The target was a bacteriophage protein from the Acinetobacter calcoaceticus/baumannii complex: MLVFGYIETLDVIDSNGDKSQLEKCRIDSNEAVYTQGDLEGIHIGNMLIRTYSDGFTERFKIIGISGPTLIPGVKKIEVVEV

The starting antibody Fv, numbered sequentially along each chain, was: VH: EVQLVESGAEVKKPGSSVKVSCKASGDNFSRRLTSWVRQAPGQGLEWMGGIIPILGTPNYAQKFQGRVTITADESTSTAYMELSSLRSEDTAVYYCARKERQRTGGDGYIGAMIVWGQGTTVTVSS VL: QSALTQPASVSGSLGQSVTISCTGSSSNIGAYGAVSWYQQHPGKAPNLMIYDSYRLSGVSNRFSGSKSGNTASLTISGLQAEDEADYYCSSLASPETYVFGGGTKLTVL

This is the structural model for those sequences.
């Protein structure tokens, strides 16, 4: 069992094409990203990019940002893999 | 298992429009990319555009921007491609193709078109 | 002209090896990395063979993909008559759009 809490950093591409990062992410599916990171400046329609150690990527488009989850400090971002 | 079945062959006059359908069987139509790819006789493949139905907004190749309209009907699991202002150069086989969520041998996922329709021949002639 | 350049044709004898190149740029292969290879026999829809270096289920290990810089290569070893087909590379052209190479006709001599 891997114990990775919220340790992934995803690249963010906003609607203008500007790049940033979202830290402290956990991705267990292709439908949601959970994060303890700061969501300032991150909006519906932005792109999240996950890069694996072998260089393959998954690209997600944000379709919803839910408020706090039942886990303190954790936010849910609803996504569609593109 | 996903299968894509396209509408039948079309013969059209220059200046008209054609609308080709692509009915998907199986799950995940709403969350998967359906692309349209054409191939003129003796020529290569051209990616025209695609749609992920839940997102609603299609993406088009620059060459086809303004002439192509791609839509999806989730109730029938059917994607559509409409090409307007037809010219003889639009004579081609039009394929739909779908990206699926399938693992690579490593940690990632395949990002290419795995399932293809049988192709729809569109002939534009006077 | 496609943004991905392939040779128009290549040929090889039975049992030999051939390599098909696909050259892009920093705006496609260089930006997004993964290159896909499709095989198309006459009258048939294209068939995905390789995603970057990963062979799809049922694809012979005679087919392999590799990449250096903005150029990807498909190598087919132990050529067989059934390998005679058209081959296309493909890449993302933007985060949500794709481009195909111009295609390569492989003739098995």
């Amino acid at each position: 069992m891997l114990v990775f809490g919220y340790i992934e950093t995803l690249d963010v591409i906003d609607s203008n094409g500007d790049k940033s990062q979202l830290e402290k992410c956990r991705i267990d599916s292709n439908e949601a990203v959970y994060t303890q990171g700061d969501l300032e400046g991150i909006h519906i329609g932005n792109m999240l990019i996950r890069t694996y150690s072998d260089g393959f990527t998954e690209r997600f488009k944000i379709i919803g940002i839910s408020g706090p989850t039942l886990i303190p400090g954790v936010k849910k971002i609803e996504v569609v893999e593109v | 298992e996903v299968q894509l079945v396209e509408s039948g062959a079309e013969v059209k006059k220059p200046g008209s429009s054609v609308k080709v359908s692509c009915k998907a069987s199986g799950d995940n139509f709403s969350r998967r990319l359906t692309s349209w790819v054409r191939q003129a006789p003796g020529q290569g493949l051209e990616w025209m555009g695609g749609i992920i139905p839940i997102l609603g907004t299609p993406n088009y190749a620059q060459k086809f921007q303004g002439r192509v309209t791609i839509t999806a009907d989730e109730s029938t699991s059917t994607a559509y491609m409409e090409l307007s202002s037809l010219r003889s150069e639009d004579t081609a086989v039009y394929y739909c193709a779908r990206k699926e969520r399938q693992r690579t041998g490593g940690d990632g996922y395949i990002g290419a078109m795995i399932v293809w329709g049988q192709g729809t021949t569109v002939t534009v002639s006077s | 002209q496609s943004a991905l350049t392939q040779p128009a044709s290549v040929s090889g004898s039975l049992g030999q090896s051939v390599t098909i190149s696909c050259t892009g740029s920093s705006s496609n292969i260089g930006a997004y990395g993964a290159v896909s290879w499709y095989q198309q026999h006459p009258g048939k829809a294209p068939n995905l063979m390789i995603y970057d270096s990963y062979r799809l289920s049922g694809v012979s290990n005679r087919f392999s993909g590799s990449k250096s810089g903005n150029t990807a290569s498909l190598t087919i070893s132990g050529l067989q008559a059934e390998d005679e087909a058209d081959y296309y590379c493909s890449s993302l052209a933007s985060p949500e759009t794709y481009v195909f190479g111009g295609g390569t006709k492989l003739t098995v001599l």

All structures and binding outcomes here were computed, not measured.

## Heavy Arg31Tyr

The heavy Arg31Tyr variant was predicted to bind far worse than the starting design. In CDR-H1, the arginine had rested against target Glu31 and hydrogen-bonded to the backbone of target Val79. The variant could not be placed reliably, so I could only infer that a rigid ring replaced that long, flexible donor poorly.

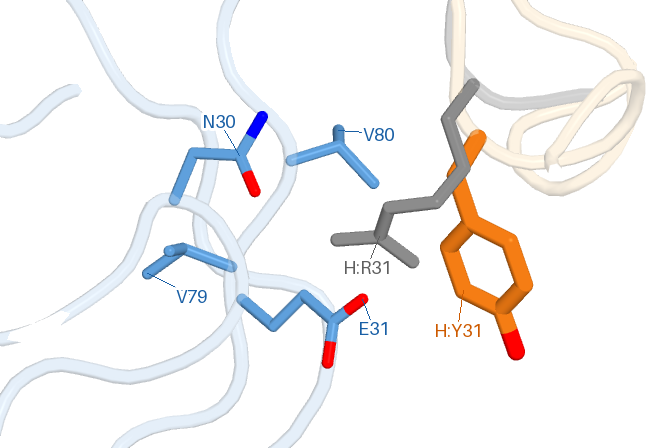
Heavy Arg31Tyr, old side chain gray and new one orange, with target Asn30, Glu31, Val79 and Val80 in blue. Throughout, dashed lines are the polar contacts of just the one model drawn; a bond that most other predictions lack is treated as absent in the text.

## Light Pro95Asn

Light Pro95Asn produced weaker predicted binding. This CDR-L3 position lost its backbone hydrogen bond to target Arg59, and asparagine found no lasting partner. Light Tyr32 picked up target Met47 and Ile49, apparently without making up the difference.

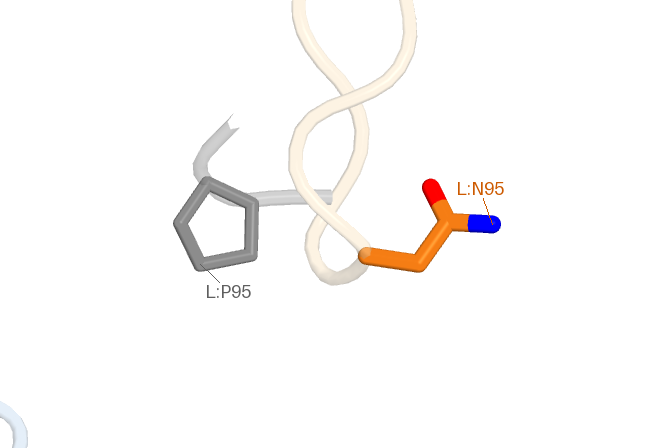
Light Pro95Asn, with the old binder laid onto the new pose and no target residue close enough to draw.

## Heavy Arg31Gly and Tyr109Arg, light Glu96Ser

With heavy Arg31Gly, heavy Tyr109Arg and light Glu96Ser, binding was expected to deteriorate. Heavy Arg109 left target Glu58 for Tyr52, Phe56 and a salt bridge with Asp54. However, heavy Gly31 lost the hydrogen bond to target Val79, and light Ser96 offered target Lys61 a hydrogen bond in place of a salt bridge. The binder also shifted, and no single change could be blamed.

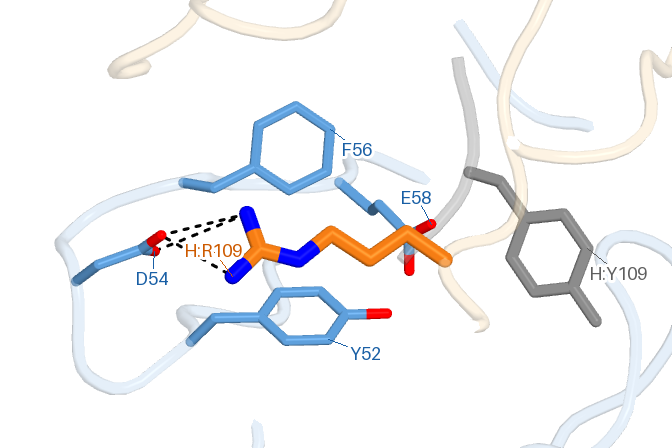
Heavy Tyr109Arg in the new pose, with target Tyr52, Asp54, Phe56 and Glu58.

## Heavy Arg32Ser and Arg101Lys

The prediction for heavy Arg32Ser with Arg101Lys was no change in binding. Heavy Arg32 had only grazed target Asn30, so serine gave up little. In CDR-H3, Lys101 kept the salt bridges to target Glu58 and Glu81, suggesting that either positive side chain could serve.

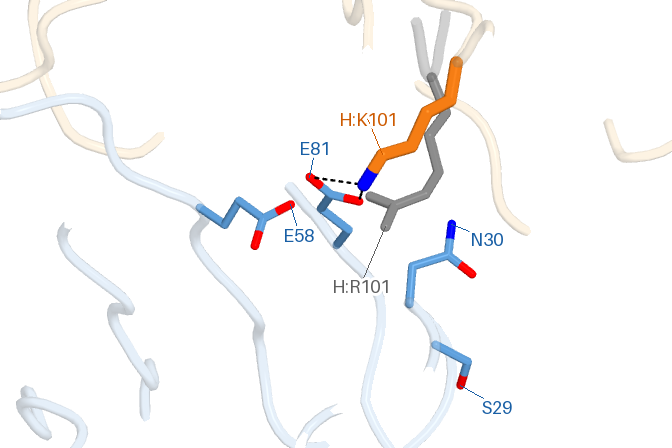
Heavy Arg101Lys with target Asn30, Glu58 and Glu81.

## Light Leu56Phe

The light Leu56Phe variant was expected to bind on par with the best design so far, still the starting one. Neither side chain at this CDR-L2 position made lasting contact with the target.

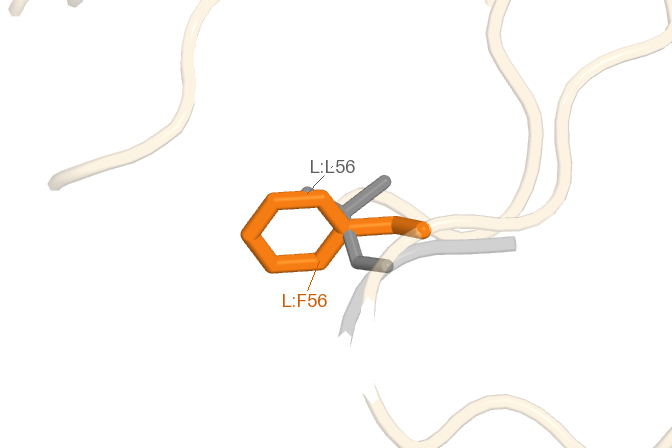
Light Leu56Phe, with no target residue near enough to show.

## Heavy Pro58Ala and Thr104Val, light Leu92Tyr

Making heavy Pro58Ala, heavy Thr104Val and light Leu92Tyr was predicted to compromise binding. Heavy position 58 stayed out of contact, heavy Val104 still lay against target Phe56, and light Tyr92 still met target Arg59. Light Pro95 lost its backbone hydrogen bond to that arginine, a possible cost, although the heavy chain gained contacts elsewhere.

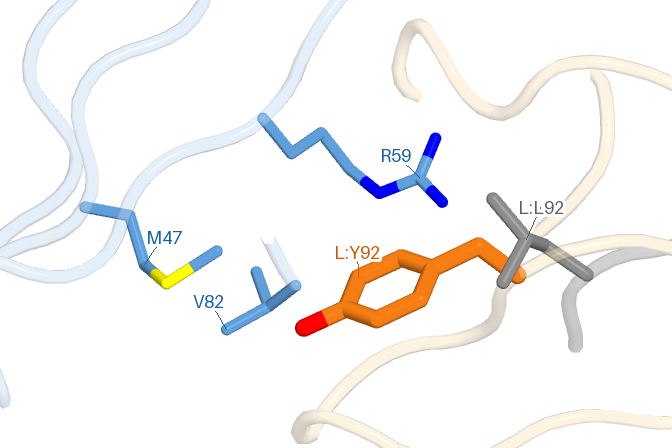
Light Leu92Tyr with target Met47, Arg59 and Val82.

## Heavy Arg31Tyr, Arg32Ser and Arg101Leu

The variant with heavy Arg31Tyr, Arg32Ser and Arg101Leu performed far worse in prediction than the best design so far. It had no dependable pose. Leucine could not form the salt bridges that heavy Arg101 had made with target Glu58 and Glu81, but Arg31Tyr alone had already caused a large loss, so the leucine's share was unknown.

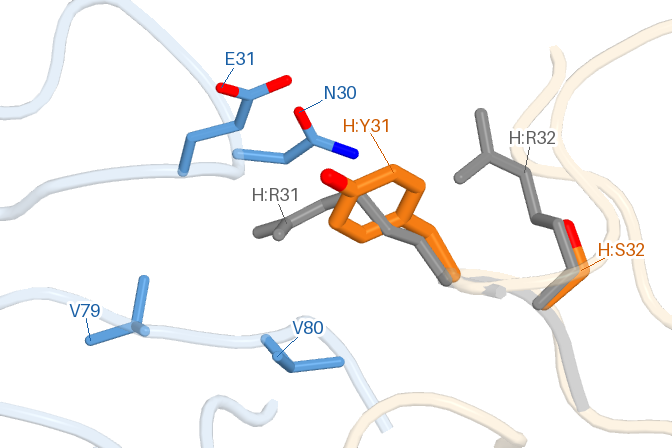
Heavy Arg31Tyr and Arg32Ser laid onto the earlier pose, with target Asn30, Glu31, Val79 and Val80.

## Heavy Gly108Trp

Heavy Gly108Trp left predicted binding about the same. Glycine in this CDR-H3 position had only brushed target Tyr52 and Phe56, whereas tryptophan settled against Phe56. The binder shifted, gaining other contacts while CDR-H2 let go of target Val80 and Val82. The gains and losses may have cancelled.

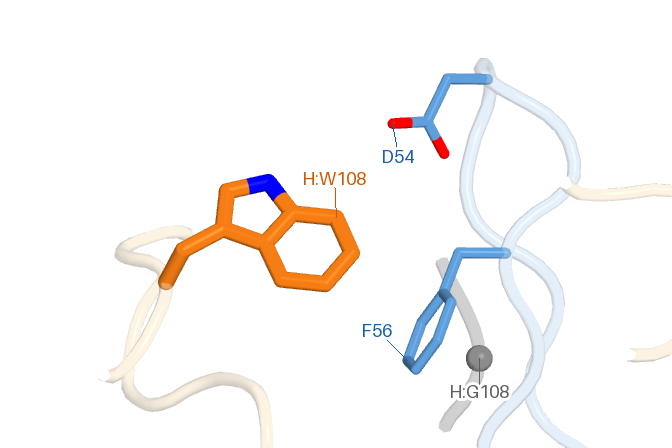
Heavy Gly108Trp in the new pose, with target Asp54 and Phe56.

## Light Leu92Trp and Pro95Trp

With light Leu92Trp and Pro95Trp, modelled binding stayed essentially unchanged. Light Trp92 remained against target Arg59. Light Trp95 lacked proline's backbone hydrogen bond but covered target Ile13, Ile49 and Arg59, plausibly trading a polar interaction for hydrophobic burial.

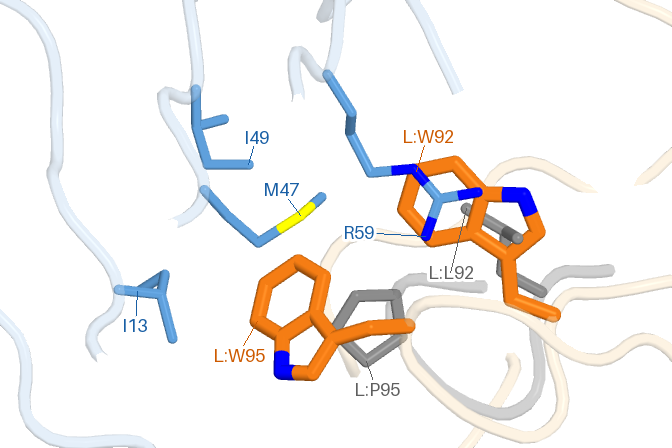
Light Pro95Trp and Leu92Trp with target Ile13, Met47, Ile49 and Arg59.

## Heavy Ile54Tyr, Thr104Val and Asp107Ser

The computed result for heavy Ile54Tyr, Thr104Val and Asp107Ser was a large loss of binding. The original residues had touched target Val80, Phe56 and Tyr52, respectively. Tyrosine may have been too bulky beside target Val80, but without a trustworthy pose the contacts could not explain the result.

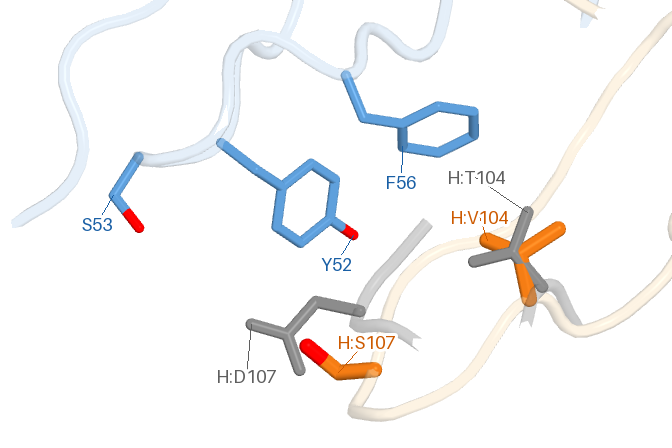
Heavy Asp107Ser and Thr104Val with target Tyr52, Ser53 and Phe56.

## Light Leu92Trp

Light Leu92Trp alone was expected to bind more weakly than the best design so far. Tryptophan kept target Arg59 and added Met47 and Val82, so the contacts did not account for the loss. Since the same change had been neutral alongside light Pro95Trp, that second tryptophan had probably compensated for it.

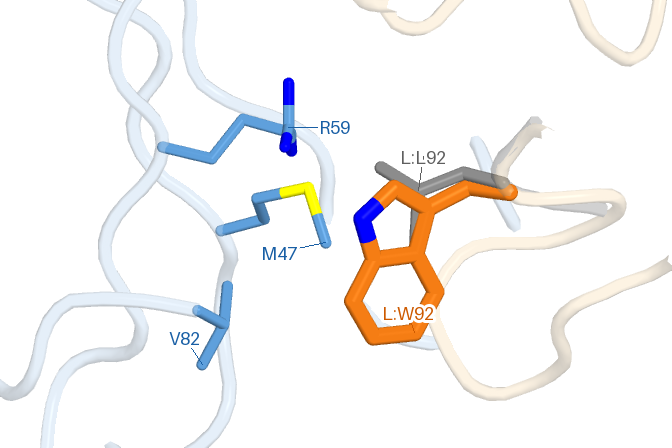
Light Leu92Trp in the new pose, with target Met47, Arg59 and Val82.

## Heavy Gly108Ile

Introducing heavy Gly108Ile was predicted to impair binding. Isoleucine engaged neither target Tyr52 nor Phe56 steadily, and the binder moved. Despite new contacts elsewhere, heavy Ile52, Ile54 and Leu55 came off target Val82, Val80 and Lys61, respectively. Like tryptophan, isoleucine seemed to disturb the pose, but it offered no local packing in return.

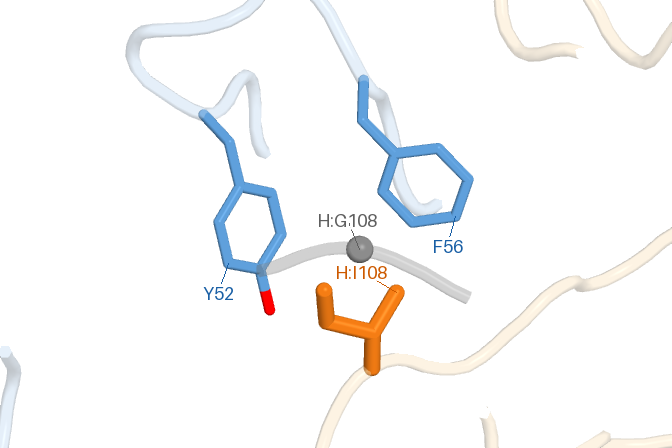
Heavy Gly108Ile with target Tyr52 and Phe56.

## Heavy Ile52Phe and Leu55Asp

The variant with heavy Ile52Phe and Leu55Asp fared worse in prediction than the best design so far. Heavy Phe52 spread from target Val82 onto Val80 and Glu81, and heavy Asp55 formed a salt bridge with target Lys61. However, heavy positions 54 and 55 both lost target Val80, and light Pro95 lost its hydrogen bond to target Arg59. Those losses may have outweighed the new charge pair.

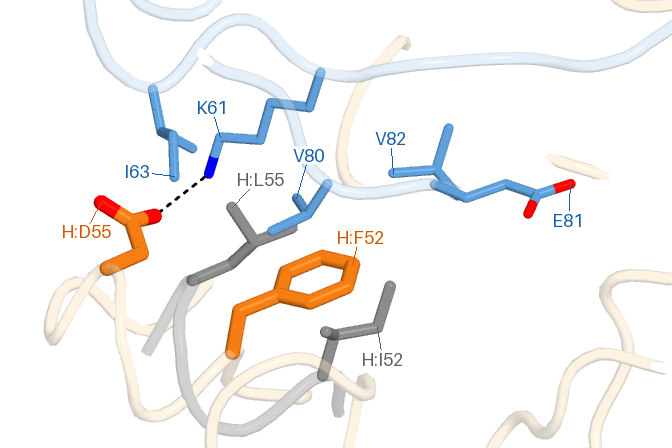
Heavy Ile52Phe and Leu55Asp with target Lys61, Ile63, Val80, Glu81 and Val82.

## Heavy Gly108Arg

Heavy Gly108Arg produced tighter predicted binding and was carried forward. Where glycine had hardly reached target Tyr52 and Phe56, arginine lay against both rings and formed a salt bridge with target Asp54. Heavy Arg101 and Tyr109 lost target Glu58, evidently an affordable cost.

Unlike tryptophan or isoleucine, arginine left the CDR-H2 contacts in place. Its flexible stem and positive tip probably suited a patch with aromatic rings beside an acid.

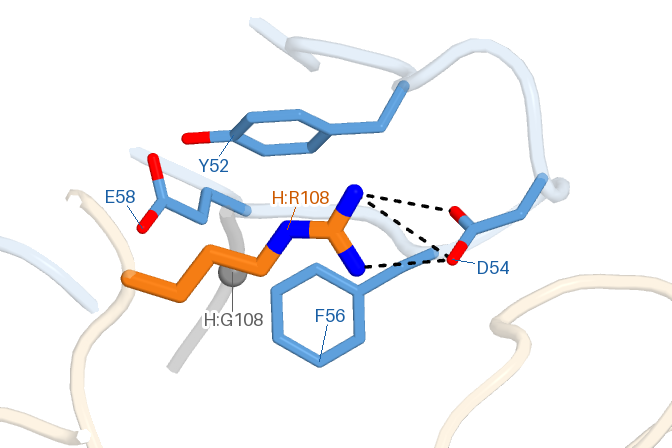
Heavy Gly108Arg with target Tyr52, Asp54, Phe56 and Glu58.

## Light Gly33Tyr and Tyr51Phe

With light Gly33Tyr and Tyr51Phe, binding was expected to stay level with the best design so far, and neither change was kept. Light position 33 went from skimming target Gly55 and Phe56 to skimming Thr57 and Arg59. In the framework, light Phe51 still met target Phe56, suggesting that the hydroxyl contributed little.

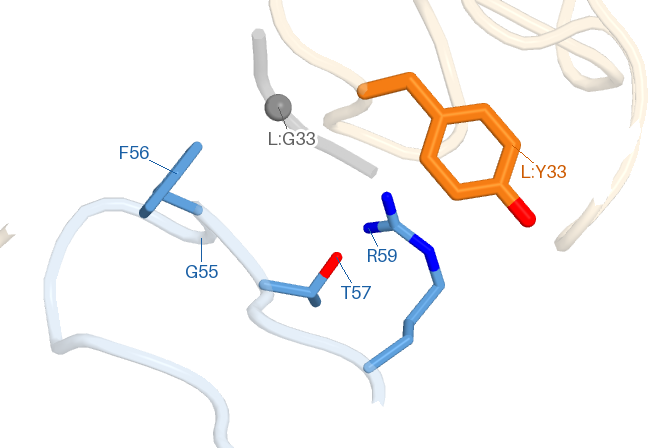
Light Gly33Tyr with target Gly55, Phe56, Thr57 and Arg59.

## Heavy Asp107Ser, light Tyr32His and Pro95Leu

The prediction for heavy Asp107Ser with light Tyr32His and Pro95Leu was a gain in binding, and all three were carried forward. Light Leu95 kept proline's contact with target Met47 and its backbone hydrogen bond to target Arg59, while reaching target Ile49. Heavy position 107 remained marginal. In CDR-L1, His32 gave up tyrosine's backbone hydrogen bond with target Thr57 and its packing against target Arg59. Leucine's hydrophobic reach was the likeliest benefit, though no variant isolated it.

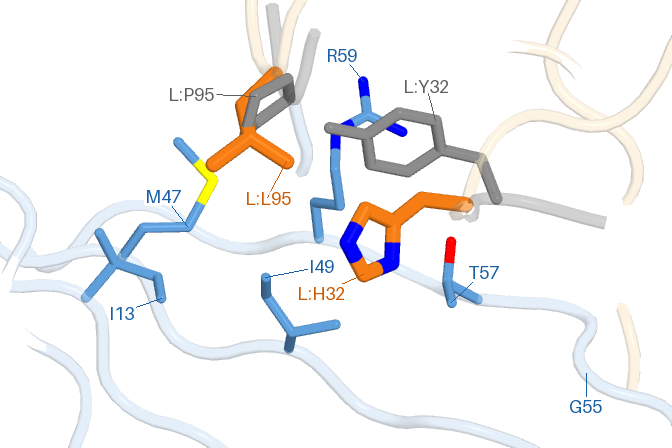
Light Pro95Leu and Tyr32His with target Ile13, Met47, Ile49, Thr57 and Arg59.

## Heavy Gly111Asn, light His32Tyr

The variant with heavy Gly111Asn and the reversion light His32Tyr was expected to bind more strongly than the best design so far, and both changes were kept. Heavy Gly111 had made no lasting contact, whereas asparagine lay against target Glu81 and hydrogen-bonded to the backbone of target Val82. Light Tyr32, like the histidine, only grazed target Thr57.

Elsewhere, heavy Ile110 and light Tyr54 closed on target Phe56, and light Leu95 exchanged target Ile49 for Ile13. The new hydrogen bond was a plausible contributor, but the two changes were not tested separately.

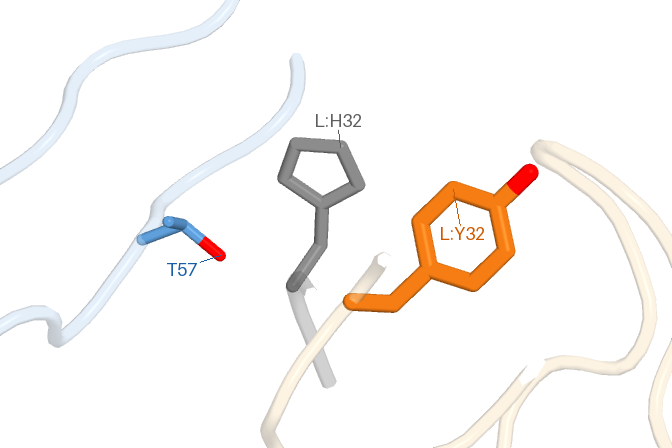
Light His32Tyr with target Thr57.

## Heavy Asn111Pro, light Leu92Ser

Making heavy Asn111Pro and light Leu92Ser was predicted to weaken binding, and neither was kept. Proline, which cannot donate a hydrogen bond, lost the link to target Val82. Light Ser92 hydrogen-bonded to target Arg59 instead of packing against it, while light Leu95 lost its own bond to that residue. Heavy Ile110 also left target Phe56, and light Glu96 left target Met47. Either change could have been responsible.

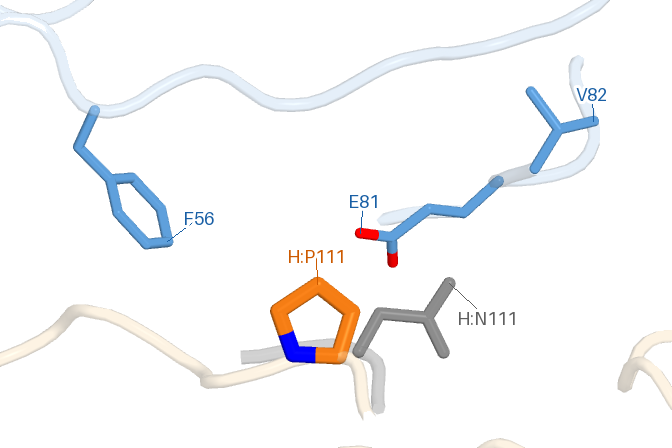
Heavy Asn111Pro with target Phe56, Glu81 and Val82.

## The resulting design

The overall best carried heavy Asp107Ser, Gly108Arg and Gly111Asn plus light Pro95Leu. It had a confidently modelled interface and was predicted to bind far better than the start.

Its sequence was: VH: EVQLVESGAEVKKPGSSVKVSCKASGDNFSRRLTSWVRQAPGQGLEWMGGIIPILGTPNYAQKFQGRVTITADESTSTAYMELSSLRSEDTAVYYCARKERQRTGGSRYINAMIVWGQGTTVTVSS VL: QSALTQPASVSGSLGQSVTISCTGSSSNIGAYGAVSWYQQHPGKAPNLMIYDSYRLSGVSNRFSGSKSGNTASLTISGLQAEDEADYYCSSLASLETYVFGGGTKLTVL

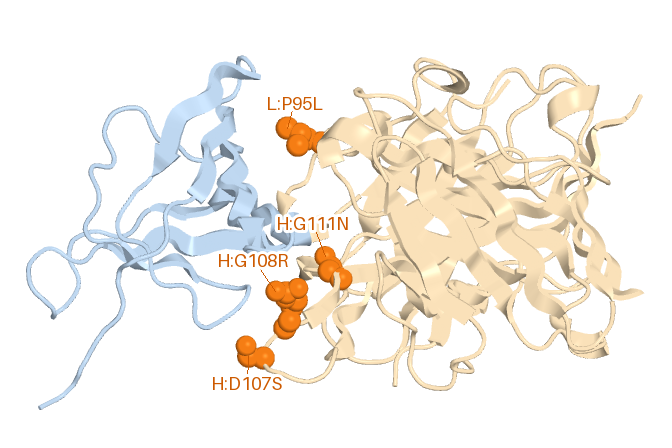
The whole final complex, target pale blue and binder pale orange, with side chains that differ from the start as orange spheres.

## What the predictions favored

On the heavy chain, the predictions most clearly favored arginine at 31, against target Glu31 and the Val79 backbone, and arginine at 108, spanning target Tyr52, Asp54 and Phe56. Single changes supported both. Less directly, they favored aliphatic residues at heavy 52, 54 and 55 over target Val80 and Val82, a positive charge at heavy 101 for target Glu81, and hydrogen-bond donors at heavy 99 and 111 for the target Val82 backbone.

On the light chain, they favored leucine at 92 against target Arg59 and glutamate at 96 opposite target Lys61. Light 95 did best as a hydrophobic residue that reached the target's Ile13, Met47 and Ile49 patch while keeping its backbone bond to target Arg59.

The changes to avoid were tyrosine at heavy 31, isoleucine at heavy 108, asparagine at light 95 and tryptophan alone at light 92. Extra contact by itself was a poor guide, and no variant that pulled CDR-H2 residues off target Val80 improved predicted binding.